The target is a DUF433 domain-containing protein from Chloroflexota.

Target sequence: MTTPTAAFNVTAAHITKTPDVRGGKPCIAGRGIKVQNVYVWHEHLGMSADEIASAYSLSLVQVHAALTYAFEHLDEIRTDILEGERIAEAIQKQNPSRIQEKLNHIQKDGD

Starting binder: SEEEAVKKFHKLIHELAFSDEKQREKILKEIKKLIKENIKSDKAVEKALNIIKYAIVMSDNEKVILHLIDLRWELINQ

Modelled complex:
């Protein structure tokens, strides 16, 4: 039986958390693209790793590092998504006139 | 094609999130034109709504979020 001679953290060189960059959320190093973005594009919008790399000018290494980080830290990523939903709802509640303006606009256009 | 319009919609929504206020006005006009002219079928609208949903969730900018909410309304009510 052979014992591994080394173990490597494959995401450490590619994924960073930097205070004041995207709220300190995990990002692809040197880019303003969050791990969360790559996760959502792949898992919820159905983009392949190749499509993400092409669309956002990322290497396949960067895309796969982001996906690996996301799957290793699913609770963190899902919590961040839920927090984003909560923030969006709060903003909508603080701006009820926007919804009323759209309703009024529809009624006015219907005249 | 409608698939190409949805891909362009996705890229414009991404650009909106990273734009300054001057660029934002131009990008919004392009997005509204795509909604009005090219994103019509139920399938395409559903994809566009899903793109907006997650763009709202992932945005760090209240003004961008408000613009995305307005775009969602326009897409639903066309």
């Amino acid at each position: 039986m052979t014992t591994p001679t080394a173990a490597f953290n494959v995401t450490a060189a590619h994924i960073t958390k930097t205070p004041d960059v995207r709220g300190g959320k995990p990002c692809i190093a040197g880019r303003g693209i969050k791990v969360q973005n790559v996760y959502v594009w792949h898992e919820h919008l159905g983009m392949s790793a190749d499509e993400i790399a092409s669309a956002y000018s990322l290497s396949l290494v960067q895309v796969h590092a982001a996906l690996t980080y996301a799957f290793e830290h699913l609770d963190e990523i899902r919590t961040d998504i839920l927090e984003g939903e909560r923030i969006a709802e709060a903003i909508q509640k603080q701006n009820p006139s926007r919804i009323q303006e759209k309703l009024n606009h529809i009624q006015k256009d219907g005249d | 094609s409608e698939e190409e319009a949805v891909k362009k919609f996705h890229k414009l929504i991404h650009e909106l999130a990273f734009s300054d206020e001057k660029q934002r006005e131009k990008i919004l006009k392009e997005i509204k034109k795509l909604i009005k002219e090219n994103i019509k079928s139920d399938k395409a609208v559903e994809k566009a709504l899903n793109i907006i949903k997650y763009a709202i969730v992932m945005s760090d900018n209240e003004k961008v979020i408000l613009h995305l909410i307005d775009l969602r309304w326009e897409l639903i009510n066309q």

Every structure and binding effect described here was predicted by computation, not measured.

## Candidate 1

Y54W + V57I changed the binder's third helix. Y54 had rested on target V40 and H44, hydrogen bonding to the latter, and V57 on target I81, G84 and E85. The candidate was expected to be a stronger binder and became the incumbent.

W54 gave up the hydrogen bond but additionally reached target L45 and I81, while I57 kept valine's partners. The broader ring probably covered this largely nonpolar patch better, although neither mutation was tested alone.

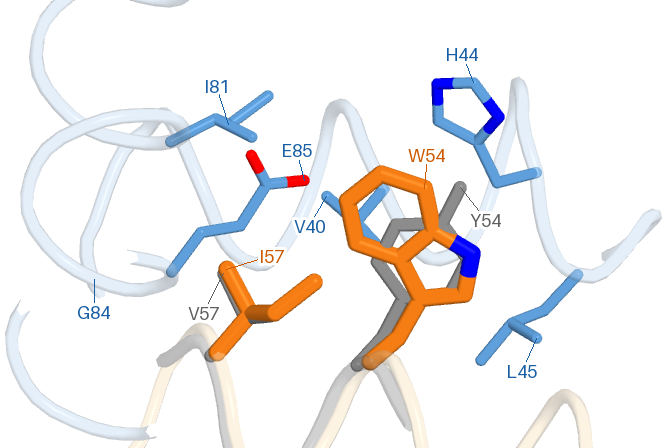
Y54W + V57I beside target V40, H44, L45 and I81, with old side chains gray, new ones orange and target residues blue. Dashes in these pictures mark polar contacts in a single prediction; some don't hold up in repeat predictions, and the text doesn't count them.

## Candidate 2

W54L + I57S + M58R revisited those positions and added M58, which lay against target Q36, N37 and V40, its backbone hydrogen bonded to K34. The calculation strongly disfavored the combination.

No reliable bound arrangement emerged. Shrinking two hydrophobic side chains while putting a positive charge near target K34 could plausibly have undone the interface.

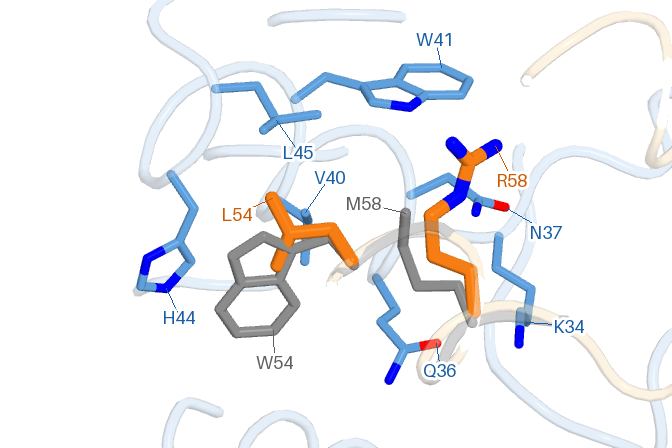
M58R and W54L, overlaid on the earlier pose, near target K34, V40 and H44.

## Candidate 3

In K11L + I69Y + W73E, the original K11 had no lasting target contact, I69 touched target Q92, and W73 grazed S97. These mutations were predicted to be advantageous and were carried forward.

L11, on helix 1, settled against target A55 and Y56. Y69, on helix 4, contacted target A88 and Q92 and hydrogen bonded to A88's backbone. E73 remained peripheral. The two new footholds apparently outweighed a lost hydrogen bond between binder R72 and target Q92.

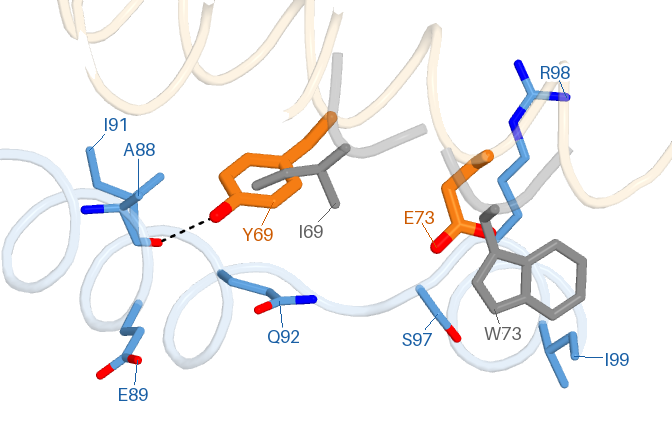
I69Y and W73E near target A88, Q92 and S97.

## Candidate 4

I56K + M58T + E73W replaced two residues that only brushed the target (I56 at A88, E73 at S97), plus M58 on the target's Q36/N37/V40 patch. A weaker binder was expected, so the incumbent stayed.

T58 kept the backbone bond but lost target N37, K56 remained marginal, and W73 gained target I99, K102 and L103. These contacts do not clearly explain the decline.

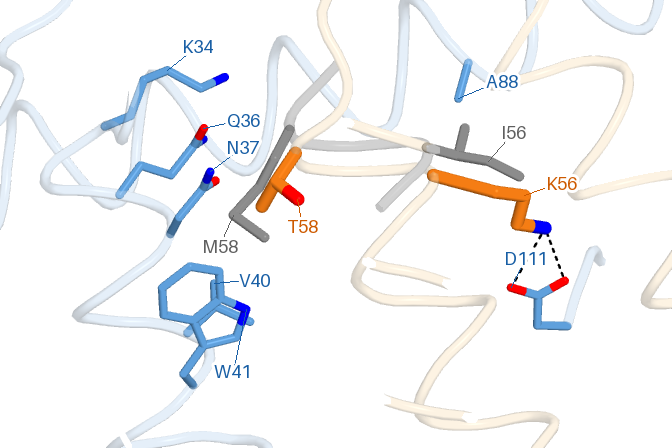
M58T and I56K near target Q36, N37, V40 and A88.

## Candidate 5

Before H14Y + D70L + R72K, H14 sat against target W41 and Y56, while D70 and R72 skimmed target R98 and Q92, respectively. The set was predicted to be harmless, but did not displace the incumbent.

Y14 added target I33, L70 met I99, and K72 made no persistent contact. Binder K63 and L66 also picked up contacts toward the target's C terminus, yet the extra coverage brought no predicted gain.

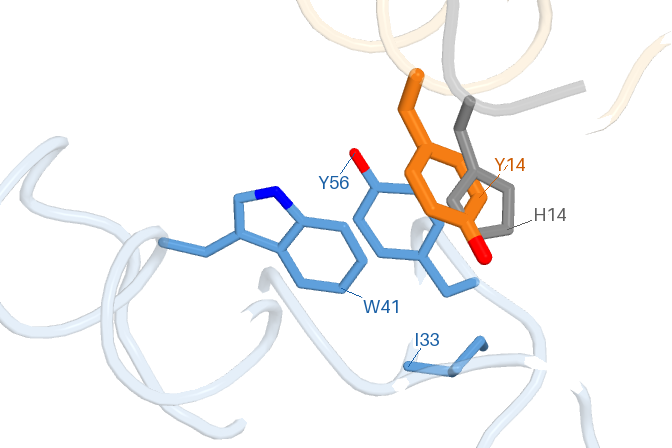
H14Y beside target I33, W41 and Y56.

## Candidate 6

I65V + R72K + E74Q altered helix 4, where I65 leaned on target I91, and R72 and E74 lightly touched Q92 and R98. The calculation was indifferent, and the mutations were dropped.

V65 still reached target I91, whereas K72 and Q74 had no steady partners. The faint contacts they lost were probably dispensable.

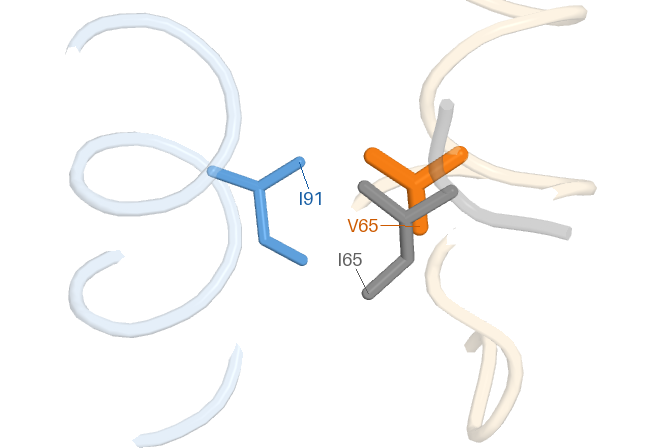
I65V next to target I91.

## Candidate 7

W54E + I56K + M58T changed the tryptophan spanning target V40, H44, L45 and I81, the marginal I56, and M58 beside target Q36, N37 and V40. This was predicted to be severely damaging.

E54 hydrogen bonded to target H44 but lost I81, T58 bonded to N37 but lost V40, and K56 stayed peripheral. Candidate 4 shared the last two mutations and suffered less, suggesting that a charge poorly replaced the ring, though position 73 also differed.

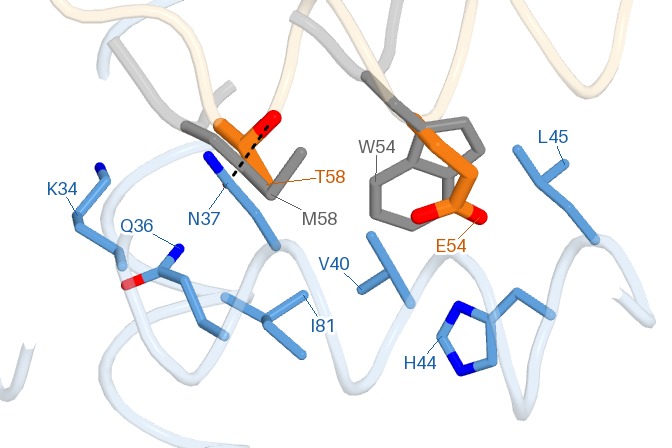
M58T and W54E among target N37, V40, H44 and I81.

## Candidate 8

I51W + W54T moved the tryptophan one helical turn, from its broad patch to a position that had just grazed target L45. The result was expected to be a much weaker binder.

W51 packed against target L45, but T54 retained only V40 and L45. Bulk nearby evidently could not replace coverage of target H44 and I81.

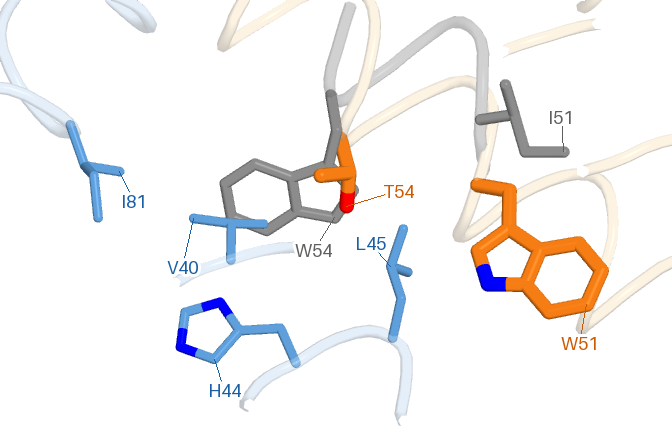
W54T and I51W near target V40, H44, L45 and I81.

## Candidate 9

D60E + E62S + E74L involved loop residue D60, salt bridged to target R22 and K34, along with E62 on target I91 and E74 at the fringe of R98. The changes were predicted to be tolerated, and the incumbent stood.

E60 preserved both salt bridges, S62 still touched target I91, and L74 found no stable partner. Charge at position 60 seemingly mattered more than length.

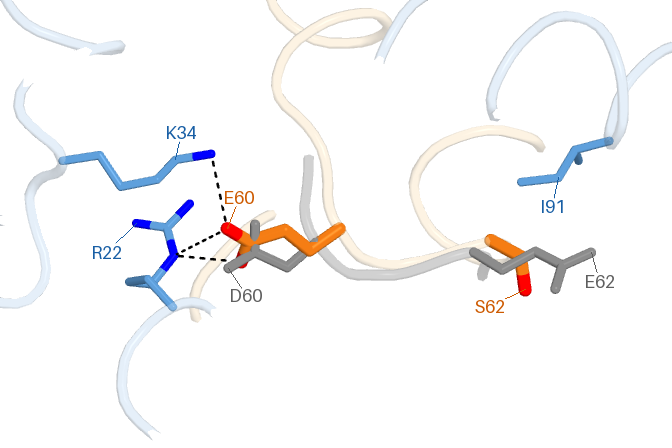
D60E and E62S with target R22, K34 and I91.

## Candidate 10

M58L + E73L + E74Q exchanged the methionine on target Q36, N37 and V40, and two glutamates skirting S97 and R98. Predicted binding was about the same, so nothing was kept.

L58 reproduced methionine's contacts, as might be expected of a similarly sized hydrophobe. L73 reached target L103 without evident benefit, and Q74 had no regular contact.

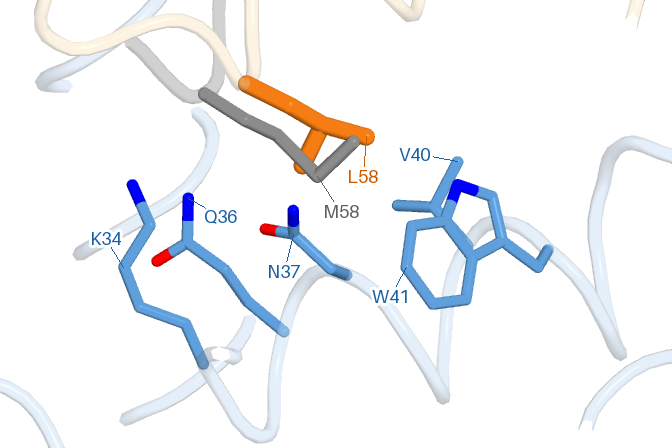
M58L beside target K34, Q36, N37 and V40.

## Candidate 11

For L11M + I57V + N77F, the starting points were L11 on target A55 and Y56, I57 on I81, G84 and E85, and an unengaged N77. The calculation showed no preference, leaving the incumbent in place.

M11 and V57 kept their predecessors' partners, and F77 only brushed target K102. Tolerance of valine suggested that W54 had supplied most of candidate 1's gain.

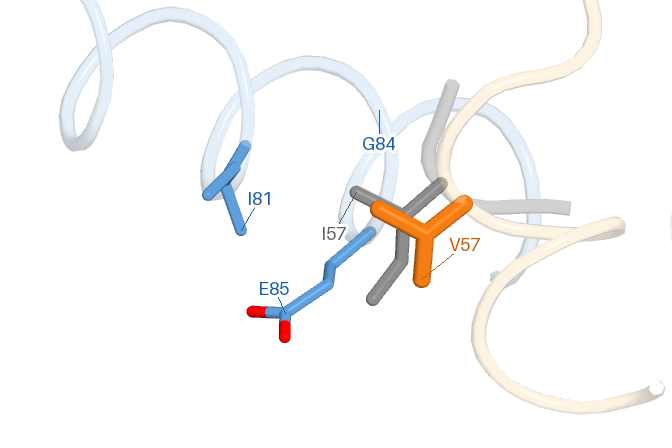
I57V against target I81, G84 and E85.

## Candidate 12

H10V + M58Q changed M58, on the target's Q36/N37/V40 patch, and H10, which contacted target W41 and M47 and hydrogen bonded to Y56. The pair was predicted to be harmful.

V10 lost W41 and the hydrogen bond, scarcely reaching the other two. Q58 stayed engaged and added hydrogen bonds involving target R22 and Q36. Losing histidine was the likelier cause, although it was not isolated.

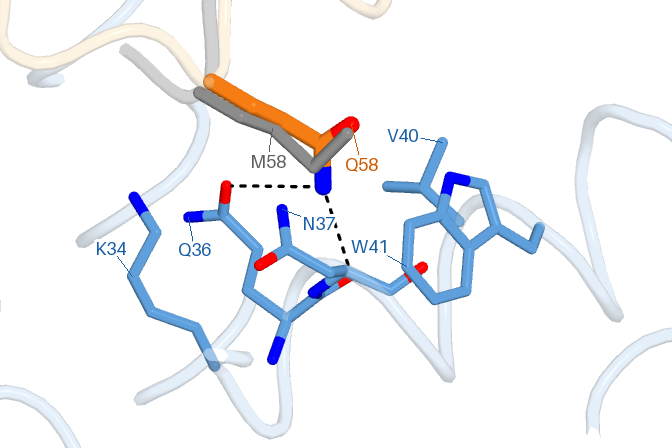
M58Q near target K34, Q36, N37 and V40.

## Candidate 13

L11Y + N50H + W54H placed new rings where L11 had met target A55 and Y56, N50 had skimmed H44 and L45, and W54 had covered its patch. This candidate was heavily disfavored by the calculation.

Y11 made no lasting contact, H50 touched target L45, and H54 fell short of I81. Tyrosine may have been too bulky for its site, and histidine too small and polar to replace tryptophan.

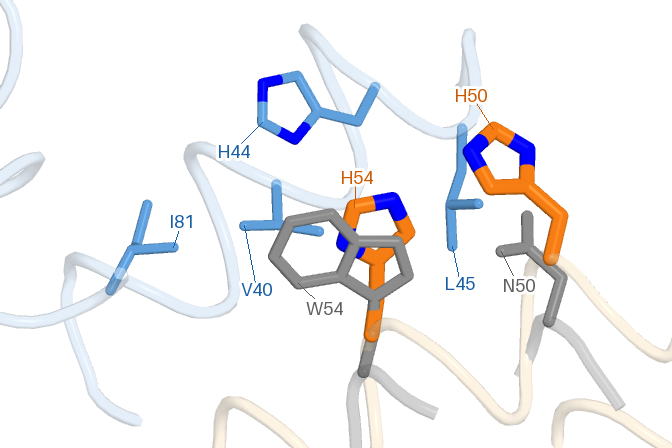
W54H and N50H near target V40, H44, L45 and I81.

## Candidate 14

K7M + H14M + M58T replaced an unengaged K7, H14 on target W41 and Y56, and M58 on Q36, N37 and V40. The combination was predicted to be helpful and became the incumbent.

M7 reached target M47, M14 kept both aromatic partners, and binder F18 gained target W41. T58 retained only target Q36 and the backbone bond to K34, while binder I57 lost G84. Better hydrophobic packing along helix 1 probably drove the gain, with threonine perhaps merely carried along.

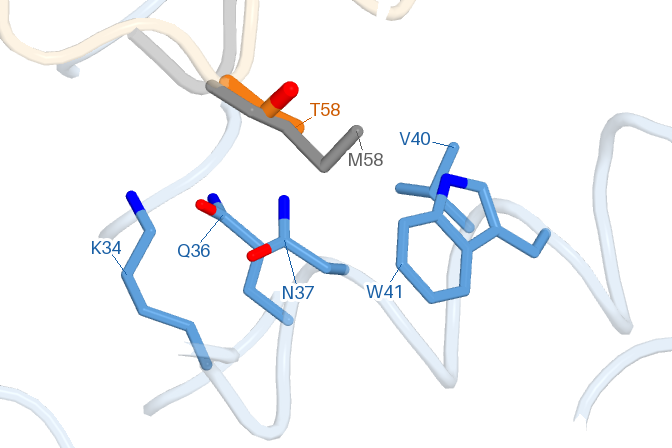
M58T near target K34, Q36, N37 and V40.

## Candidate 15

F18A + W54Y + I57A altered F18, on target R22 and W41, the patch-spanning W54, and I57, on target I81 and E85. The variant was expected to be a weaker binder.

A18 lost its partners, Y54 recovered the hydrogen bond to target H44 but relinquished L45 and I81, and A57 kept only E85. Reduced nonpolar coverage was the likely cost.

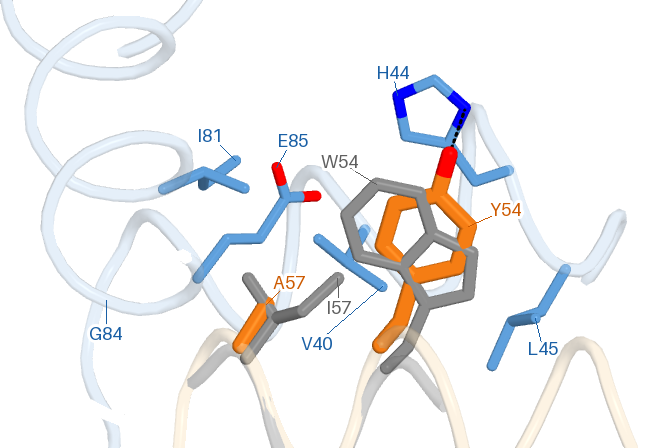
W54Y and I57A beside target H44, L45, I81 and E85.

## Candidate 16

F18L + I56P + E62V changed F18 at target R22 and W41, I56 at the edge of A88, and E62 on I91. The calculation judged this highly damaging.

The complex could not be modelled with confidence. Proline, which lacks the backbone NH a helix needs, may have distorted helix 3, though losing the F18 ring could also have contributed.

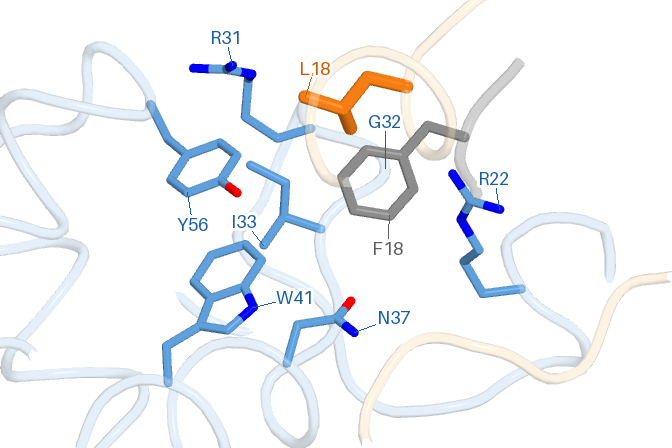
F18L, overlaid on the earlier pose, near target R22, W41 and Y56.

## What this target wants

Candidate 14 was the best overall, combining the mutations of candidates 1, 3 and 14, and was predicted to bind far better than the start.

Final binder: SEEEAVMKFHLLIMELAFSDEKQREKILKEIKKLIKENIKSDKAVEKALNIIKWAIITSDNEKVILHLYDLREELINQ

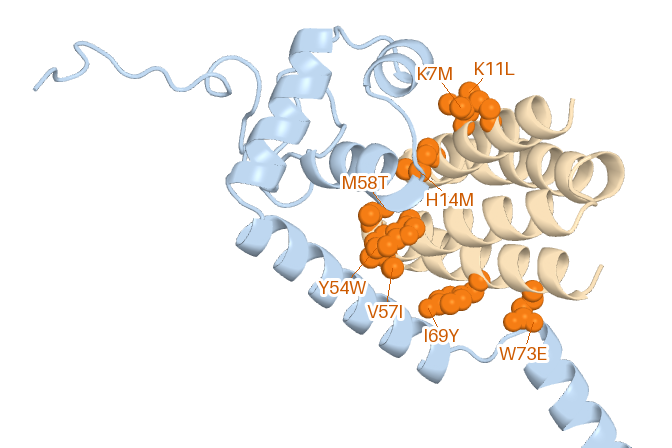
The final complex, with target pale blue, binder pale orange and side chains that differ from the start as orange spheres.

The predictions most consistently favored tryptophan at binder position 54, spanning target V40, H44, L45 and I81. Beside it, position 57 accepted isoleucine or valine. Position 58 accommodated methionine, leucine or threonine, each keeping the backbone bond to target K34.

On helix 1, they favored hydrophobic packing around target W41, M47, A55 and Y56: methionine at 7 and 14, leucine or methionine at 11, and phenylalanine at 18, with H10 hydrogen bonding to Y56. Elsewhere, the preferred designs had an acid at 60 facing target R22 and K34, an aliphatic residue at 65 on I91, and tyrosine at 69 reaching A88's backbone.

Because mutations came in groups, these assignments remain inferences. The calculations argued against smaller side chains at 10, 18 and 54, and against proline within helix 3. Extra contacts toward the target's C terminus offered no predicted advantage.